The target is a STAS/SEC14 domain-containing protein from the Terrabacteria group.

Target sequence: MTTVQFKTDNSVELELLQKINQALPEELQQQYNDLSAKMRSQTITPEEHQDLLTLIDIVEQADGDRLQHLIQLSQLRNISLAELMKQLQIHPQLVYV

Starting nanobody, numbered sequentially along the chain: QVQLVESGGGLVQPGGSLRLSCAASGSPSGFLLTGWYRQAPGEQRESVASMFGRHYTVYADSVKGRFTISRDNAKNTVALQMNSLKPEDTAVYYCHAFLMDYDDSADYWGQGTQVTVSS

Predicted starting complex, target first:
């Protein structure tokens, strides 16, 4: 089988991969995890609940932006979104409604 | 297993409106992403609008402000309201759903509905 290389596509693919791999700041992720645990255990205060709602919106925005980059990469590679997720070994850590 | 059925396409004059609808069956719930793609003759299929999560929506630049994606959870449908239609919006529109499962992830597509914008 002949391997085809697209030199002009390497920089675009690399940029997309960098954006796809971008993590939330560690402090934000920890705060989200802590408040989510309090919500599940019903120990959250009203003020903490408002903070959690704000963090949920931030996480959802970041997850949505990541999905947009994944869609762009799937189109560049001419494969389905499901196949790309399998190739990149990505599992959902997204908030479900 | 999962089936997507589009409706609402047709012929409309420039500046007109159409509402596309997509009914999903065979899946309980849990699509990570739902949305609409379109493909004009000789062109690559492109994302038009998508919904993710509770509030996240994204639109192609060419349709922002004219198209609105929405979901009716009671009827398990997703819709695309298309206003101020232009001839360049002429395409086959496909409903898309993406399901992520621990063992299995899949894209699902409808068969498409033709939208034609012409005088």
């Amino acid at each position: 089988m002949t391997t085809v290389q697209f030199k002009t596509d390497n920089s675009v693919e690399l940029e997309l991969l960098q954006k796809i791999n971008q993590a939330l700041p560690e402090e934000l992720q920890q705060q989200y995890n802590d408040l989510s645990a309090k919500m599940r255990s019903q120990t959250i205060t009203p003020e903490e609940h408002q903070d959690l709602l704000t963090l949920i919106d931030i996480v959802e925005q970041a997850d949505g932006d990541r999905l947009q980059h994944l869609i762009q990469l799937s189109q560049l590679r001419n494969i389905s979104l499901a196949e790309l997720m399998k190739q990149l070994q990505i599992h959902p850590q997204l908030v479900y409604v | 297993q999962v089936q997507l059925v589009e409706s609402g396409g047709g012929l409309v004059q420039p500046g007109g409106s159409l509402r596309l609808s997509c009914a999903a069956s065979g899946s309980p719930s849990g699509f990570l992403l739902t949305g609409w793609y379109r493909q004009a003759p000789g062109e690559q299929r492109e994302s038009v609008a998508s919904m993710f999560g509770r509030h996240y929506t994204v639109y192609a630049d060419s349709v922002k402000g004219r198209f609105t994606i929405s979901r009716d959870n009671a009827k398990n449908t997703v819709a695309l309201q298309m206003n101020s239609l232009k001839p360049e919006d002429t395409a086959v529109y496909y409903c898309h759903a993406f399901l992520m499962d621990y063992d299995d992830s899949a894209d699902y597509w409808g068969q498409g509905t033709q939208v034609t914008v012409s005088s």

All structures and outcomes here came from computation, and none was measured in an experiment.

The first design changed the binder's Y to G at position 56, in CDR2, and was predicted to bind far more weakly. The tyrosine had rested against the target's Q61 and G64 and hydrogen-bonded to D65 and the backbone of G64 and D65. Glycine has no side chain to cover that helix, which probably explains why no reliable binding arrangement emerged.

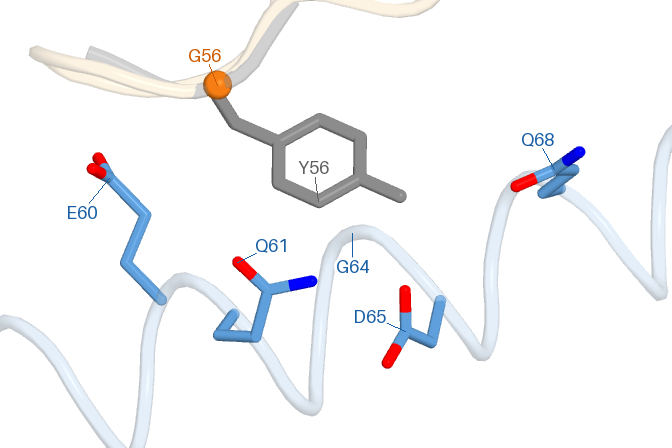
Y to G at position 56, overlaid on the earlier pose near target Q61, G64 and D65, with the old side chain gray, the new one orange and target residues blue. These views use one predicted model apiece and draw its polar contacts as dashes; some don't hold up in repeat predictions, and the text doesn't count them.

Changing S to K at position 105, in CDR3, was predicted to be damaging. The serine had only grazed the target's A82, and the lysine variant could not be placed with confidence. So little contact was at stake that it does not explain the result.

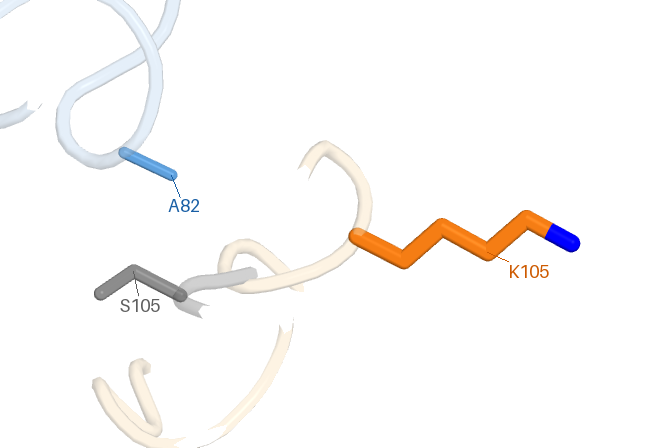
S to K at position 105, overlaid on the earlier pose beside target A82.

The next design combined F to W at position 52, Y to W at 56, F to W at 98 and D to E at 107. It was predicted to bind much more weakly, with no dependable pose. The binder's F52 had lain against target E60, D63, G64 and L67, and its F98 against target L81, A82 and M85. Enlarging several fitted side chains may have crowded both patches.

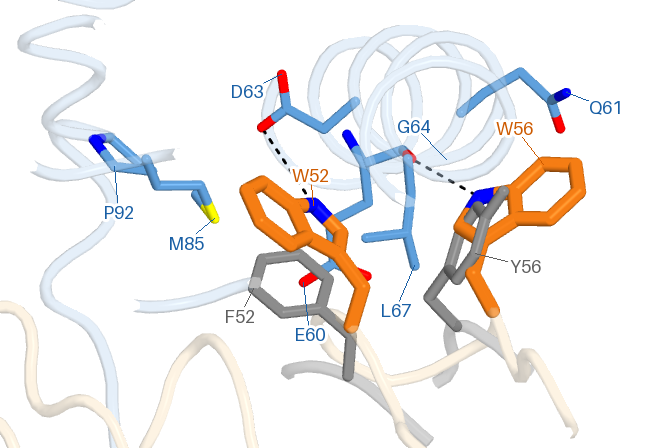
Y to W at position 56 and F to W at 52, with target E60, Q61, D63, G64 and L67.

On its own, D to I at position 107 was predicted to be severely damaging. This CDR3 aspartate had hydrogen-bonded to the target's S80 and the backbone of L81 and A82. A carboxylate suits the exposed backbone NH groups at the start of a helix. Isoleucine cannot accept those bonds, a likely reason the pose became uncertain.

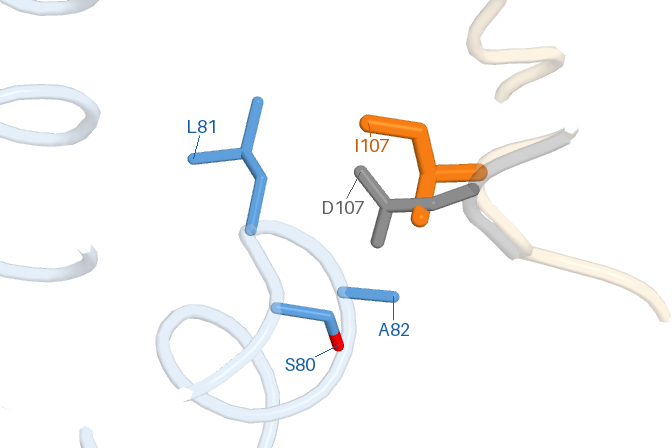
D to I at position 107, overlaid on the earlier pose at target S80, L81 and A82.

Then came L to G at position 32, R to N at 54, H to N at 55 and Y to H at 56, which together were predicted to bind more weakly. No trustworthy pose remained. The binder gave up the leucine that touched target L94 and the arginine that formed a salt bridge with target D57, though neither loss could be singled out.

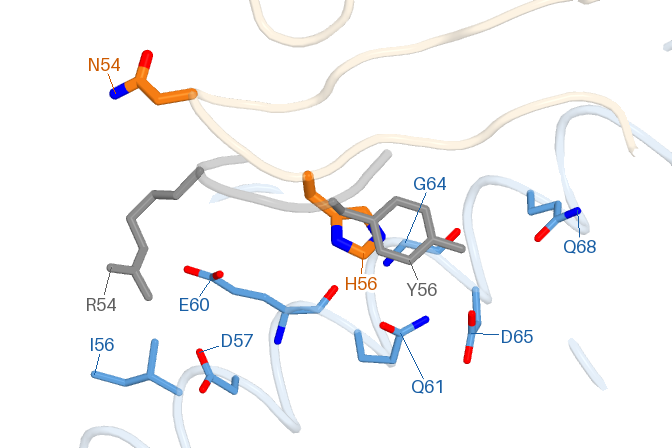
Y to H at position 56 and R to N at 54, with target D57, E60, G64 and D65.

Another design carried G to Y at position 53, R to Y at 54, V to S at 58 and D to N at 107. The prediction was far weaker binding, without a settled pose. Two charged partners of the target disappeared, as did the valine against target Q68, and a ring replaced a glycine lying close to target E60. Any of these could have contributed.

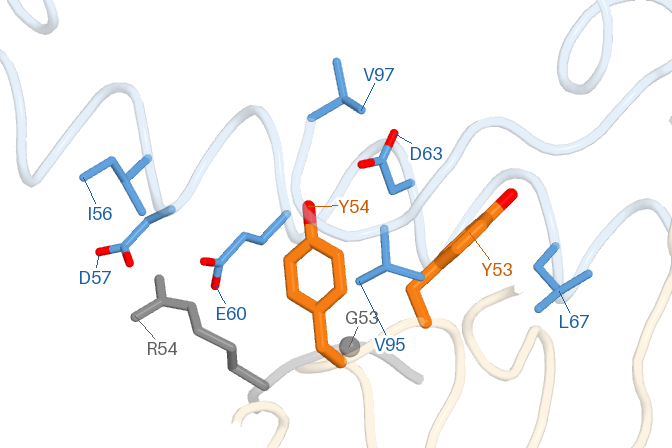
G to Y at position 53 and R to Y at 54, with target D57, E60 and D63.

G to Y at position 53, joined by Y to M at 56, F to E at 98 and D to M at 107, was predicted to be highly damaging. The complex could not be modelled reliably. The chemistry looked mismatched, with a charge facing the target's nonpolar L81 and M85 and a nonpolar side chain facing the backbone that aspartate had bonded.

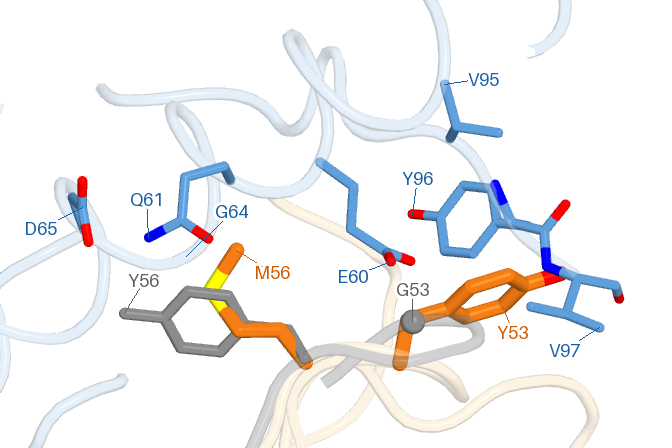
Y to M at position 56 and G to Y at 53, overlaid on the earlier pose near target E60, Q61, G64 and D65.

With M to Y at position 100, in CDR3, the nanobody was predicted to bind more tightly. Methionine had contacted the target's M85, H91 and P92. Tyrosine kept M85 and P92, reached V95 and hydrogen-bonded to H91, so a ring with a polar tip seemed to suit this mixed surface. Elsewhere, binder Y37 met target I71, and binder R45 and Y56 gained backbone hydrogen bonds with target Q75 and E60, respectively. This became the working design.

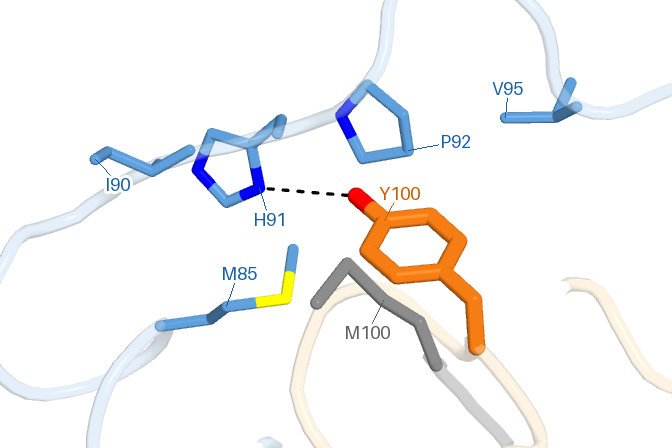
M to Y at position 100, with target M85, H91, P92 and V95.

On that background, Y to K at position 56 was predicted to bind far more weakly. Lysine made a salt bridge with the target's D65 and still touched G64, but lost the tyrosine's broader packing and its hydrogen bonds to the target backbone. The binder's H55 also lost its bond to target E60. One charge pair apparently could not replace a ring lying along the helix.

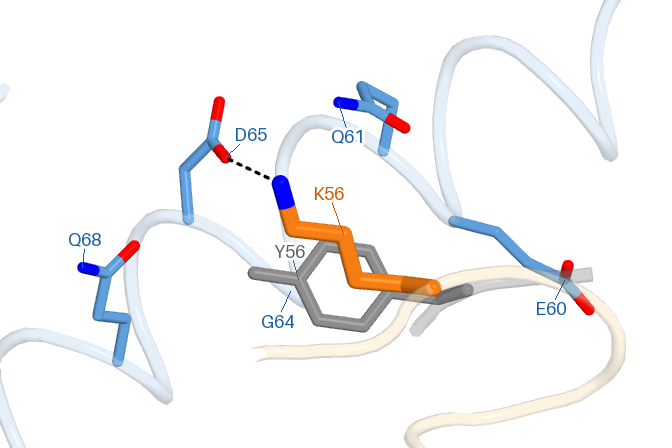
Y to K at position 56, with target E60, Q61, G64 and D65.

A design with Y to H at position 56, V to Q at 58, F to I at 98 and Y to H at 102 was predicted to bind more weakly than the working design. Binder H56 and Q58 both hydrogen-bonded to target Q68. However, the pose shifted, position 98 lost target M85, and position 102 let go of target H91. The new polar contacts did not appear to compensate.

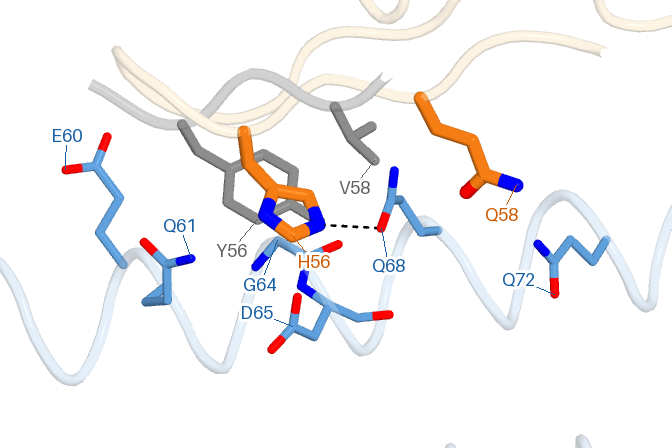
Y to H at position 56 and V to Q at 58, with target G64, D65, Q68 and Q72.

The combination of F to L at position 52, R to S at 54, S to D at 105 and D to N at 107 was predicted to be very damaging, and gave no convincing pose. Leucine offered less surface to the target helix around G64, and asparagine lacked the charge that probably suited the backbone at target L81 and A82. Their separate effects were unresolved.

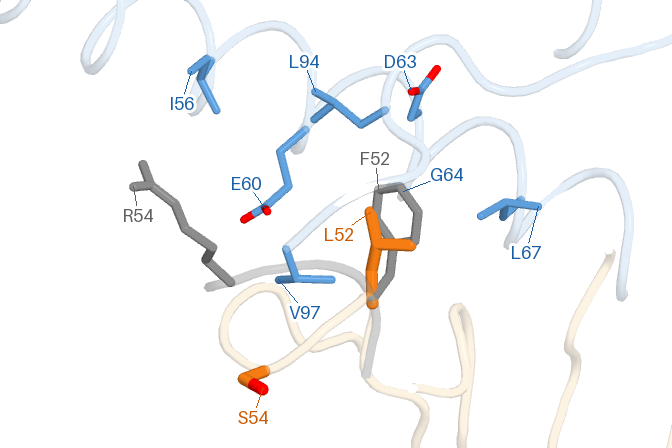
F to L at position 52 and R to S at 54, overlaid on the earlier pose near target E60, D63, G64 and L67.

Next were G to K at position 53, Y to D at 56, Y to W at 100 and A to G at 106. This design was predicted to bind much more weakly, and its placement was uncertain. Aspartate may have been repelled by the target's acidic E60 and D65, while tryptophan lacked the hydroxyl available for bonding to target H91.

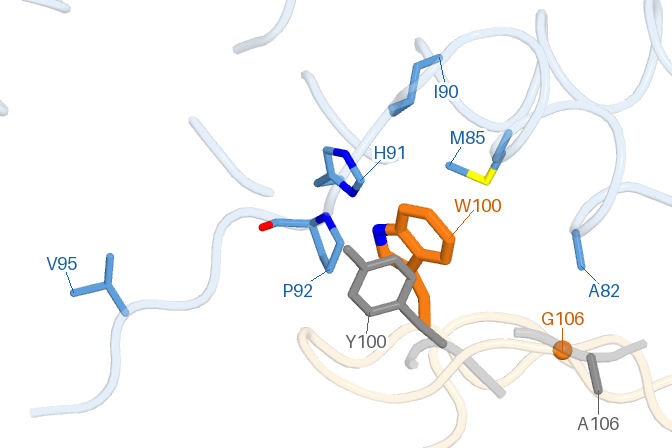
Y to W at position 100 and A to G at 106, with target A82, M85, H91 and P92.

Making L to T at position 33, Y to F at 56, Y to S at 102 and D to E at 107 was predicted to do heavy damage. No firm pose was found. Two mutations looked mild, but one removed a hydroxyl near target D65 and the other lengthened the acid at target S80. The remaining pair shrank side chains touching target I71 and H91, so the cause stayed open.

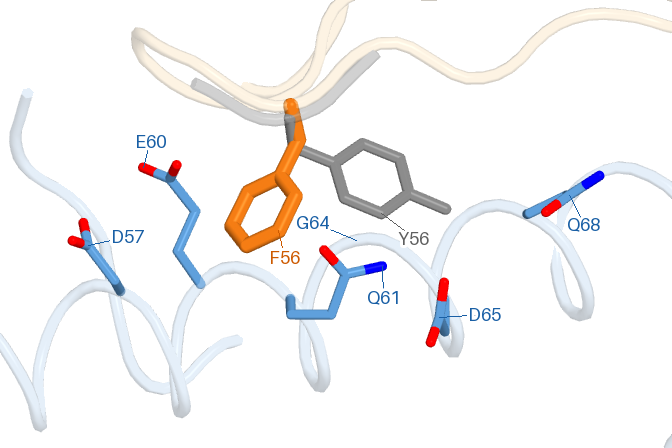
Y to F at position 56, overlaid on the earlier pose near target E60, Q61, G64 and D65.

The single mutation G to Q at position 53 was predicted to weaken binding greatly. Where glycine had just brushed the target's E60, glutamine pressed against it and bonded to the backbone of target V95. Despite further gains elsewhere, binder H55 and Y56 lost their backbone bonds with target E60, and Y56 its bond to target G64. Glycine probably allowed CDR2 to sit close to the helix.

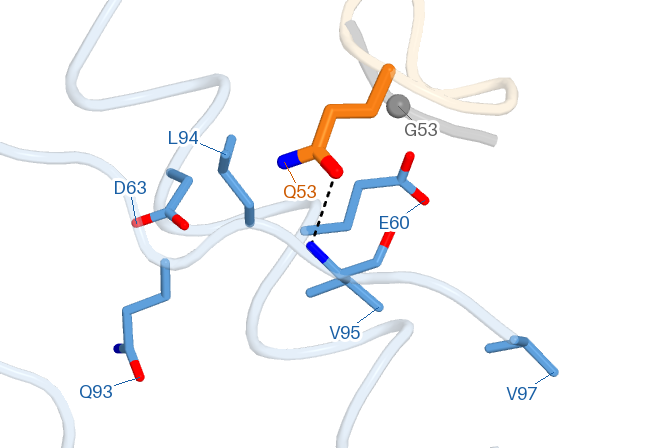
G to Q at position 53, with target E60, D63 and V95.

The following design brought together L to V at position 33, V to G at 58, F to L at 98 and S to W at 105, and was predicted to be advantageous. Serine had touched only the target's A82, whereas tryptophan spread across A82, M85, K86, I90, H91 and P92 and hydrogen-bonded to the backbone of I90. Binder L98 kept target L81 and A82 but released M85, perhaps making room for that ring. Binder V33 met target L67 instead of I71, and binder G58 hardly reached target Q68. In the framework, Q44 and S47 bonded to target Q75, while the contacts of Y37 and R45 disappeared. The tryptophan was a plausible contributor, but was never tested alone. All four mutations joined Y100 in the working design.

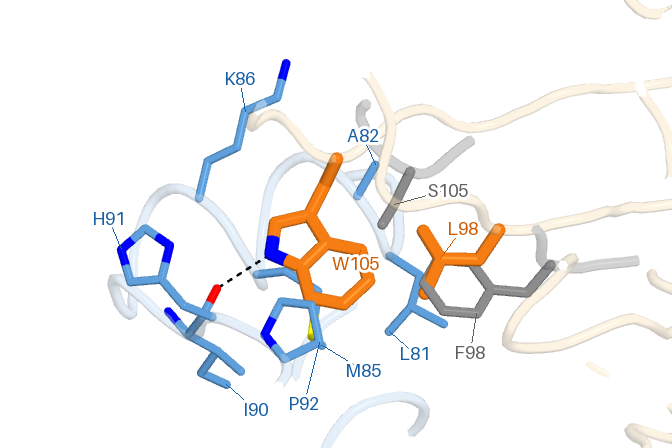
S to W at position 105 and F to L at 98, with target L81, A82, M85, K86, I90, H91 and P92.

From there, F to S at position 52, Y to F at 56, W to F at 105 and D to Q at 107 gave a design predicted to bind far more weakly. The nanobody moved to a different site, with its F56 near target L35 and K38 and its F105 near target L24 and P25. Altering central contacts in both loops presumably left too little to hold the original pose.

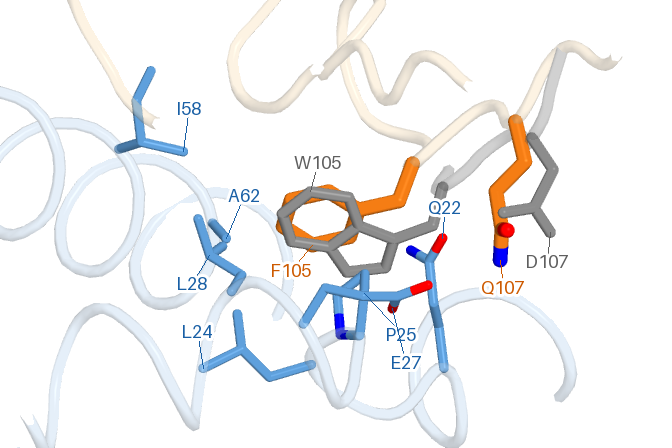
W to F at position 105 and D to Q at 107, with the earlier binder overlaid on the new pose near target Q22, L24, P25 and E27.

Y to K at position 56 returned, now in the updated working design, and was predicted to be damaging. Lysine again paired with the target's D65, but gave up the tyrosine's contacts with target E60, Q61 and Q68. Binder F52 and R54 also lost contacts with target E60, and R54 its salt bridge to target D57. The tyrosine seemed to help seat the whole loop.

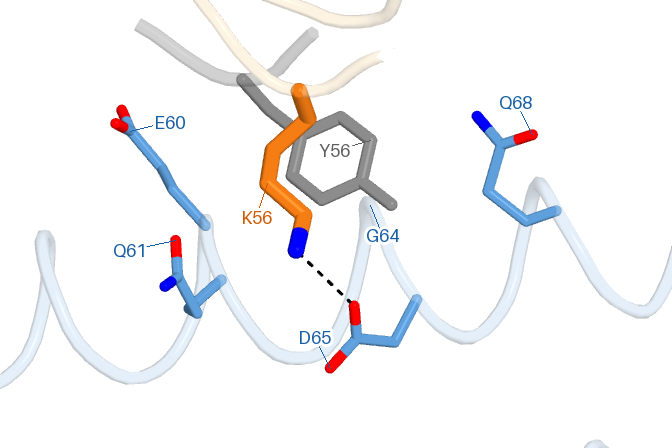
Y to K at position 56, with target E60, Q61, G64, D65 and Q68.

Much weaker binding was predicted for Y to L at position 56, L to S at 98, Y to W at 100 and A to V at 106. The design had no well-defined pose. It removed both tyrosines that hydrogen-bonded to the target and put a small polar residue against target L81 and A82, though the share of each was unknown.

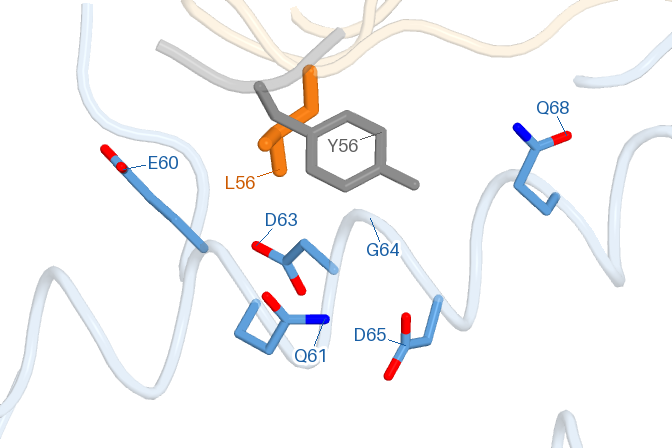
Y to L at position 56, with target E60, Q61, G64 and Q68.

A design with S to P at position 50, H to L at 55, L to W at 98 and A to Y at 106 was predicted to be strongly damaging, leaving no credible pose. Proline could not keep the serine's hydrogen bond to target Q68 and may have distorted the binder's backbone. Two more large rings may also have crowded the space around target A82.

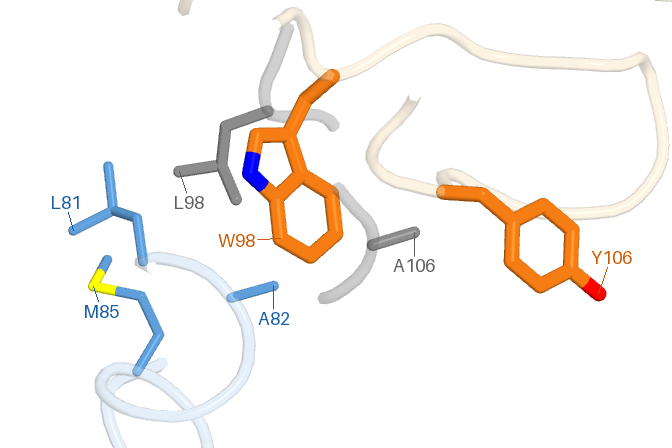
L to W at position 98 and A to Y at 106, overlaid on the earlier pose near target L81, A82 and M85.

The best design overall therefore carried L to V at position 33, V to G at 58, F to L at 98, M to Y at 100 and S to W at 105. It was predicted to bind far more tightly than the starting nanobody, although confidence in its modelled interface was only moderate.

Final sequence: QVQLVESGGGLVQPGGSLRLSCAASGSPSGFLVTGWYRQAPGEQRESVASMFGRHYTGYADSVKGRFTISRDNAKNTVALQMNSLKPEDTAVYYCHALLYDYDDWADYWGQGTQVTVSS

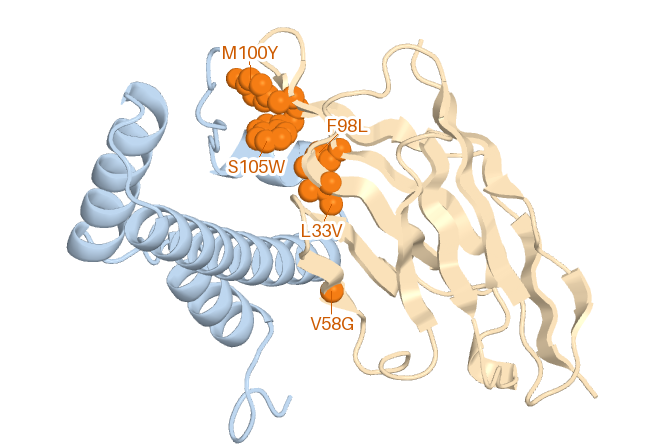
The final complex, with the target pale blue, the binder pale orange and side chains that differ from the start as orange spheres.

The predictions favored a binder that held two patches of the target. Along the target helix from D57 to Q68, they favored CDR2 with a flat F52, a glycine at 53, R54 facing target D57 and, above all, Y56 for both packing and hydrogen bonding. Across target S80 to P92, they favored CDR3 with a short acid at 107, a nonpolar residue at 98 and tyrosine at 100. Tryptophan at 105 with leucine at 98 was also favored, though only as part of a combination.

The predictions argued against lysine at 105, isoleucine at 107, and glycine or lysine at 56. They also argued against filling the space at 53, since new contacts were of little use when they came at the cost of the loop's existing hydrogen bonds.